Side-chain swaps in a minibinder against an HMA domain-containing protein

The starting design was a minibinder of 89 residues that laid its first and third helices against an HMA domain-containing protein. All effects on binding were inferred from computed models of the complex and their interfaces, and neither structures nor outcomes were measured.

Target sequence: MEENNMKKKFKLQDLDCANCAAKMEEAIKKIEGVSDATVSFMAQKMTIEADDSRFDEIMKEVVSVCRKVEPDCVILL

Starting design: SRAERARQAEELADYGETLQDVLRELRLYSSAEARRLREMGEVLLAEDRRLQREVAGGRDIRPAHAEFERRLAEFMMLKKAFIKRARAQ

Predicted complex (target, then binder):
């Protein structure tokens, strides 16, 4: 089994509520290559653990799915 | 467990960083409401730092942690509403 996962933390702006955070977290966890994800309303941060070799590609999809859930929330990359 | 304490410590550090950012943002405003929000945020930041010390010392913080998170969530909602009103002006 390959162990090449990268874990990164990102600040969020204007994440409106805990329910939105939960929806984002669920959507992110469904992305191929993501092994874990946490989205926190209270901390205004997200943590993504995903395939190291495809991390940038995965983050583009993360931005896309989060925009569908909460258009006003900005992920600071 | 040790892994649980590590996760709690990381979470509390994240809360503290966000509280500091919010307090800096609120300093852009001079209204009495902004000052009251800053006072609330400072109380929460002090409690966050206290809880971080207790976790580092191996103490069970569950009752205080839950109350802190509830108060933090309320603070974040009040801050959001204030910024929205202030930007509409």
């Amino acid at each position: 089994m390959e162990e090449n996962n990268m874990k990164k933390k990102f600040k969020l702006q204007d994440l409106d509520c805990a329910n939105c955070a939960a929806k984002m977290e669920e959507a992110i966890k469904k992305i191929e290559g993501v092994s874990d994800a946490t989205v926190s309303f209270m901390a205004q941060k997200m943590t993504i653990e995903a395939d190291d070799s495809r991390f940038d590609e995965i983050m583009k999809e993360v931005v896309s799915v989060c925009r569908k859930v909460e258009p006003d929330c900005v992920i600071l990359l | 467990s040790r892994a649980e304490r590590a996760r709690q410590a990381e979470e509390l550090a994240d809360y503290g960083e966000t509280l500091q950012d919010v307090l800096r943002e609120l300093r852009l405003y001079s209204s009495a409401e902004a000052r009251r929000l800053r006072e609330m945020g400072e109380v929460l930041l002090a409690e966050d730092r206290r809880l971080q010390r207790e976790v580092a010392g191996g103490r069970d913080i569950r009752p205080a942690h839950a109350e802190f998170e509830r108060r933090l969530a309320e603070f974040m909602m009040l801050k959001k509403a204030f910024i929205k009103r202030a930007r509409a002006q």

On helix 1, the binder's Glu10, Asp14, Glu17 and Asp21 formed salt bridges with the target's strand residues Lys9, Lys11 and Lys45. Binder Tyr15 and Thr18 met the target stretch from Met42 to Gln44. On helix 3, Glu69, Leu72 and Ala73 gathered around target Met42, Met76 and Met77 rested on target Phe41, and Lys80 paired with target Asp16.

Round 1 tried Thr18Asn, which ranked far higher than the start and became the working design. Threonine had hydrogen-bonded to the backbone of target Ala43. Asparagine bonded to the backbone of Met42 instead, still lying against Ala43 and Gln44. Its longer amide side chain probably suited this loop better, and the gain came although binder Lys80 lost its salt bridge.

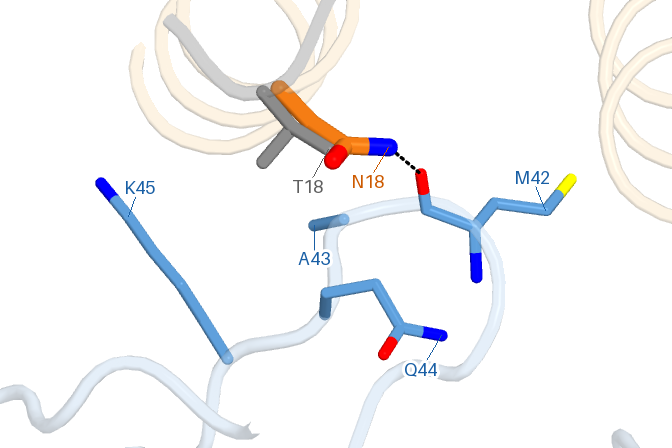
Thr18Asn, with the old side chain in gray, the new in orange, and target Met42, Ala43, Gln44 and Lys45 in blue. These views use one predicted model apiece and draw its polar contacts as dashes; only those that persist from model to model count as bonds in the text.

Round 2 combined Tyr15Phe, Glu69Arg and Leu72Gln, and scored far below the working design. All three original residues had touched target Met42, and the variant could not be placed reliably. Disturbing the cover over that hydrophobic side chain was a plausible cause, but no single swap could be blamed.

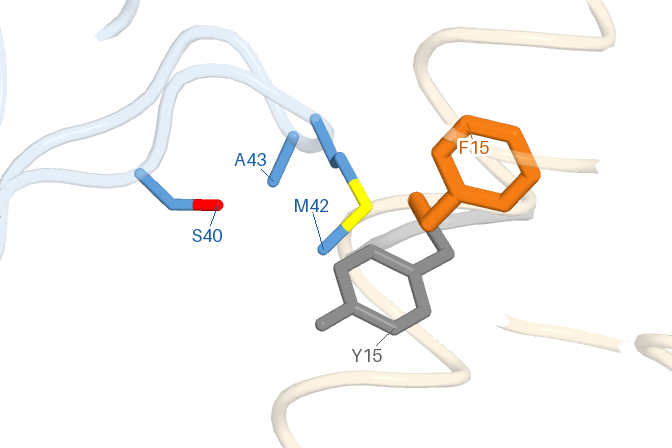
Tyr15Phe, laid onto the earlier design's pose, beside target Ser40, Met42 and Ala43.

In round 3, Tyr15Asn alone was predicted to be strongly deleterious. The tyrosine had lain against target Met42 and Ala43, and with asparagine no dependable arrangement emerged. A small polar amide presumably could not replace the broad surface of a ring.

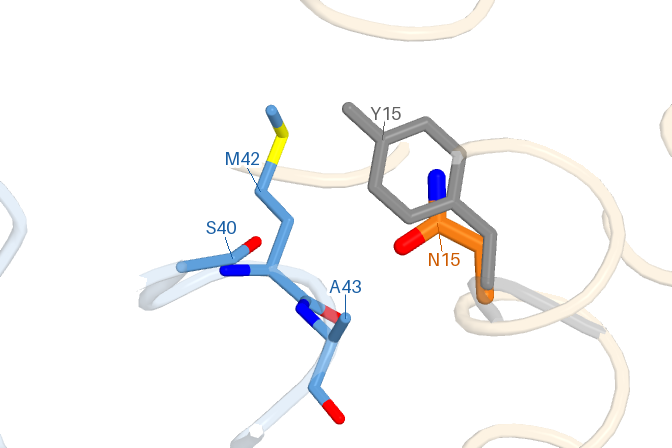
Tyr15Asn, superimposed on the earlier design's pose, with target Ser40, Met42 and Ala43.

Glu10Leu, Asp14Glu and Asn18Met came together in round 4 and ranked far lower. The binder's placement became uncertain. Leucine could not keep the salt bridge to target Lys9, and methionine lacked the amide that had bonded to Met42. Either loss, or the longer acid facing Lys9 and Lys45, might have contributed.

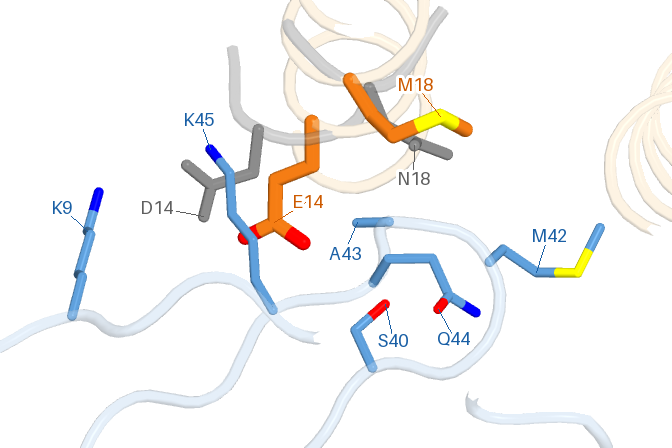
Asn18Met and Asp14Glu near target Lys9, Met42, Ala43, Gln44 and Lys45.

Round 5 paired Tyr15Phe with Asp21Glu and underperformed in silico. Phenylalanine still met target Met42 and Ala43, and glutamate still bridged to Lys11, though binder Met76 slipped off target Gln44. Such similar contacts did little to explain the drop.

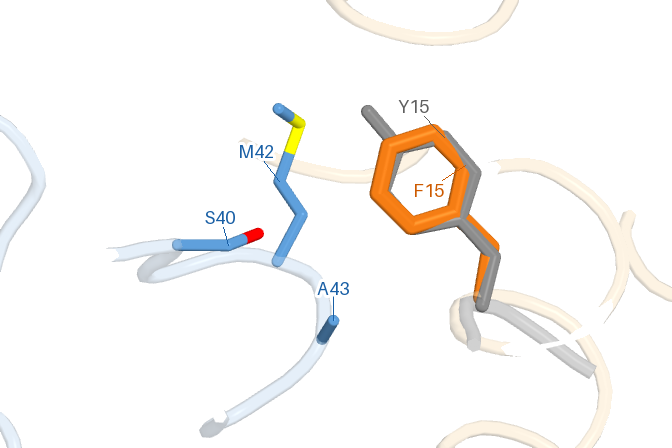
Tyr15Phe with target Ser40, Met42 and Ala43.

The swap in round 6, Glu17Val, was expected to reduce affinity. Glutamate had paired with target Lys45, whereas the short, uncharged valine found no lasting partner. Binder Asp14 also lost its bridge to target Lys9, so weaker charge pairing along the strands was a likely cause.

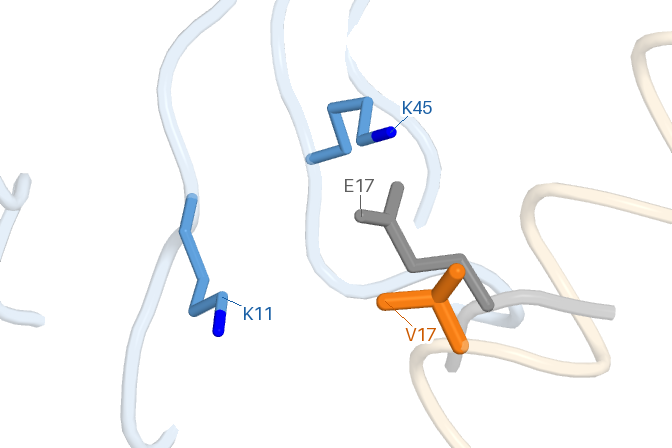
Glu17Val opposite target Lys11 and Lys45.

With Met76Asn, round 7 scored far below the working design. Methionine had nestled against target Phe41 and Gln44, and the variant yielded no trustworthy complex. Asparagine was probably too short and polar to fill the space beside the aromatic ring.

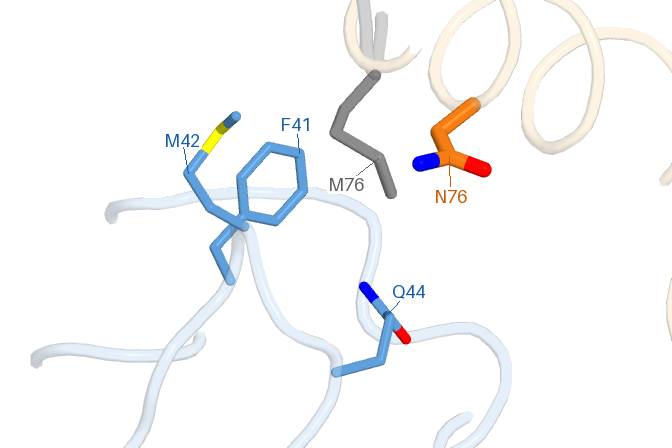
Met76Asn beside target Phe41, Met42 and Gln44.

Round 8 introduced Asp14Glu, Glu17Gln and Lys80Phe, which together outperformed the working design in silico and were carried forward. Lys80 had touched only target Asp16, but phenylalanine spread across the target's Asp14, Leu15, Asp16, Phe41 and Gln44. Meanwhile, binder positions 14 and 17 both gave up their salt bridges to target Lys45. The wider packing may have outweighed those losses, although this round alone could not separate the swaps.

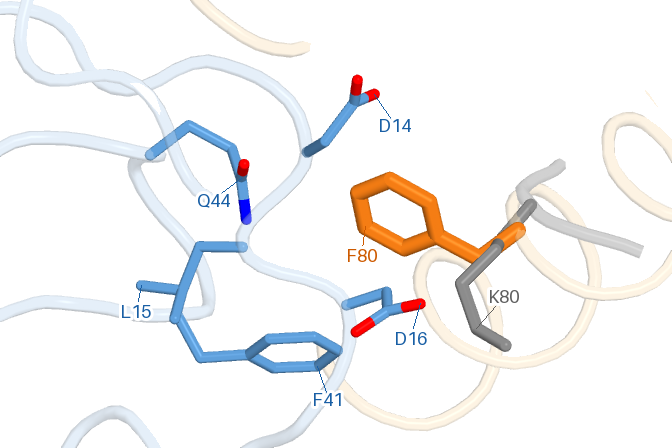
Lys80Phe among target Asp14, Leu15, Asp16, Phe41 and Gln44.

In round 9, Glu14Pro with Tyr15Phe was predicted to be highly deleterious. The models gave no reliable binding position. Proline removed the acid that had paired with target Lys9 and, lacking a backbone NH, may have distorted helix 1. Its effect could not be distinguished from that of losing the tyrosine hydroxyl near target Met42.

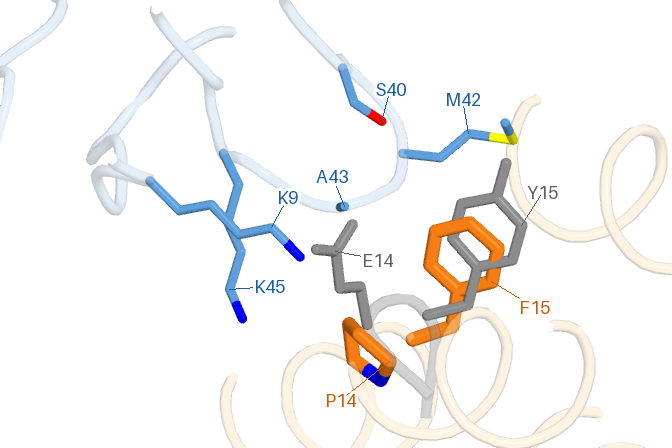
Tyr15Phe and Glu14Pro with target Lys9, Met42, Ala43 and Lys45.

Round 10 made Glu14Asp, Met77Glu and Phe80Ala, a combination predicted to be roughly neutral and not adopted. Binder Asp14 regained its bridge to target Lys45, and Glu77 still leaned on Phe41. Alanine kept only the contact with target Asp16, while binder Glu25 came near the like-charged target Asp14. The restored bridge may have offset the lost packing, but the contacts did not fully explain the tie.

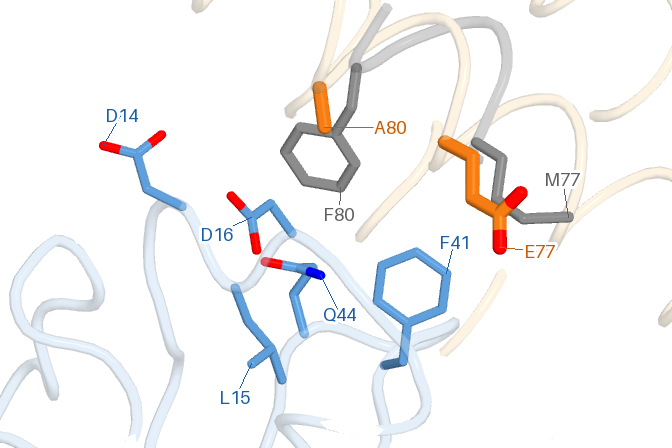
Phe80Ala and Met77Glu near target Asp14, Leu15, Asp16, Phe41 and Gln44.

Phe80Leu, tested alone in round 11, ranked far lower. Leucine reached target Asp16 and Phe41 but no longer Asp14, Leu15 or Gln44. This suggested that a flat ring fitted the site better than a branched chain. Size alone was a doubtful explanation, since the smaller alanine had been tolerated alongside other swaps.

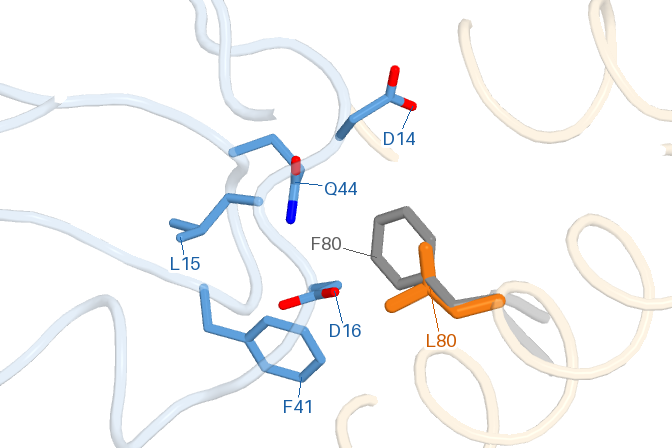
Phe80Leu with target Asp14, Leu15, Asp16, Phe41 and Gln44.

Round 12 tried Asn18Phe, which was expected to reduce affinity sharply. How this variant sat remained unresolved. Phenylalanine could not supply the hydrogen bond to the backbone of target Met42 and may have crowded Ala43 and Gln44.

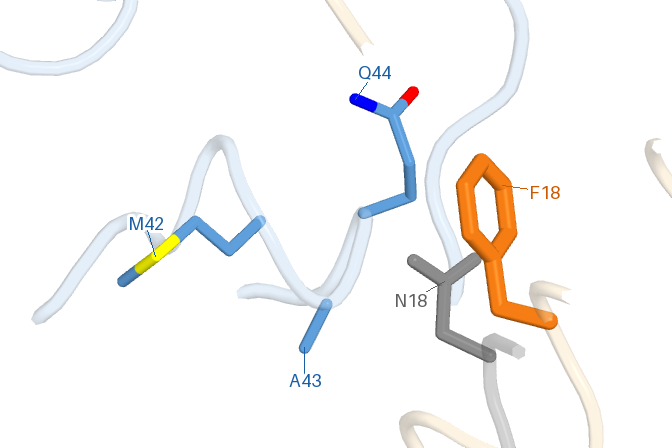
Asn18Phe beside target Met42, Ala43 and Gln44.

In round 13, Glu14Asp and Gln17Glu scored above the working design, and both were kept. Each restored a salt bridge to target Lys45, the likely source of the gain. The new working design differed from that of round 1 only by Lys80Phe, which isolated that swap as beneficial in the predictions.

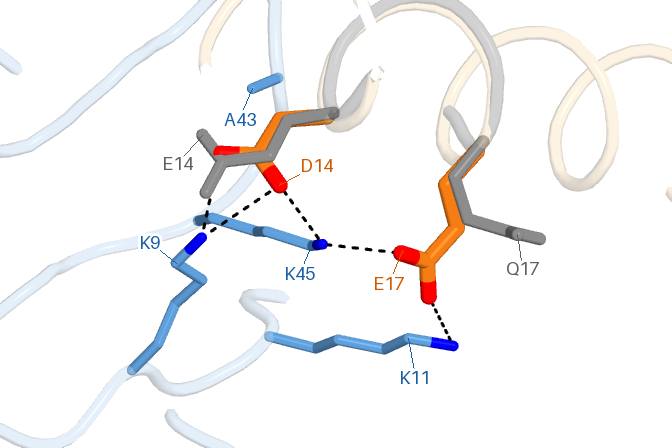
Glu14Asp and Gln17Glu facing target Lys9, Lys11, Ala43 and Lys45.

Gln20Arg and Met77Glu ranked about level in round 14, leaving the working design unchanged. Neither residue at binder position 20 engaged the target consistently. Glutamate at 77 touched target Phe41 as methionine had, perhaps through the nonpolar stem of its side chain.

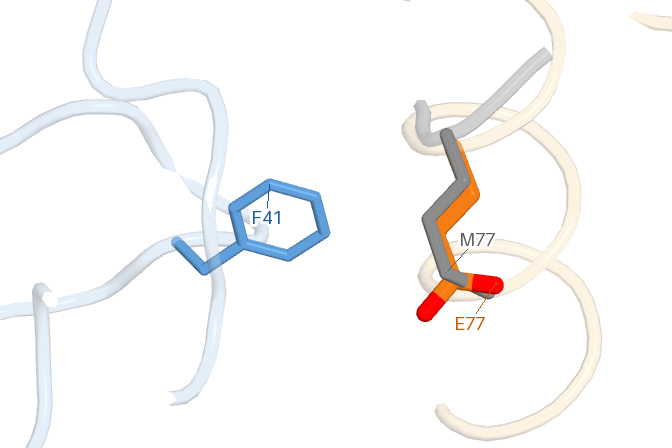
Met77Glu next to target Phe41.

Round 15 combined Asp14Glu, Leu72Phe and Phe80Tyr, and greatly underperformed in silico. Binder Glu14 again lacked the bridge to target Lys45. Phe72 stayed on target Met42, and Tyr80 kept most of the ring's contacts while hydrogen-bonding to Gln44. However, binder Ala73 and Met77 lost touch with target Met42 and Phe41, respectively. Added bulk may have shifted helix 3, though the swaps could not be judged separately.

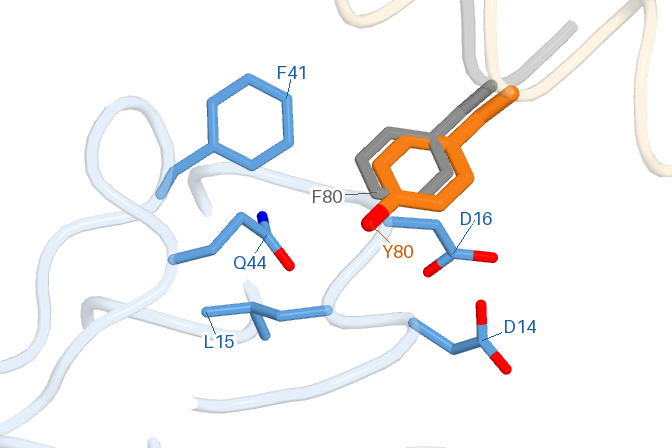
Phe80Tyr among target Asp14, Leu15, Asp16, Phe41 and Gln44.

Asn18His, Ala73Val and Met76Trp, in round 16, scored far below the working design. Histidine lost the hydrogen bond to the target's Met42 backbone, while valine stayed against Met42. Tryptophan made its own bond to that backbone but abandoned the packing on Phe41 and Gln44. Binder Met77 also left target Phe41, and Phe80 left Gln44. The new bond apparently could not repay these combined losses.

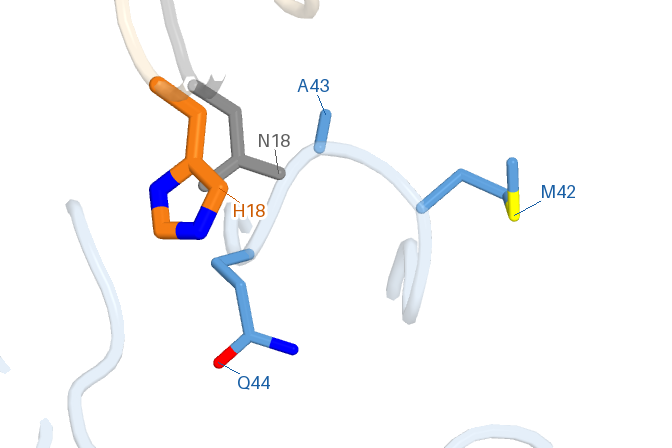
Asn18His with target Met42, Ala43 and Gln44.

The best design overall was that of round 13, which ranked far higher than the start and differed from it by Thr18Asn and Lys80Phe. Its interface was predicted with confidence and also included a salt bridge from binder Arg87 to target Asp14.

Final design: SRAERARQAEELADYGENLQDVLRELRLYSSAEARRLREMGEVLLAEDRRLQREVAGGRDIRPAHAEFERRLAEFMMLKFAFIKRARAQ

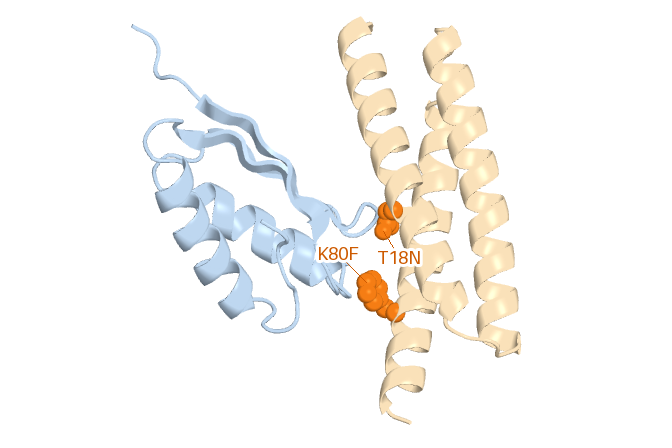
The whole final complex, with the target pale blue, the binder pale orange, and side chains that differ from the start as orange spheres.

The predictions favored a binder that met the target's strand lysines with acids at positions 10, 14, 17 and 21, particularly Asp14 together with Glu17. Against the target's Phe41 to Gln44 stretch, they favored Asn18 for its backbone hydrogen bond, with Tyr15, Leu72, Ala73 and Met76 supplying nonpolar surface. At binder position 80 they preferred phenylalanine, spanning the target's two loops, while positions 20 and 77 appeared more permissive. They argued against bulky residues at 18, small polar ones at 15 or 76, valine at 17 and leucine at 80 and, less certainly because the swaps came in groups, against proline in helix 1 and large aromatics at 72 or 76.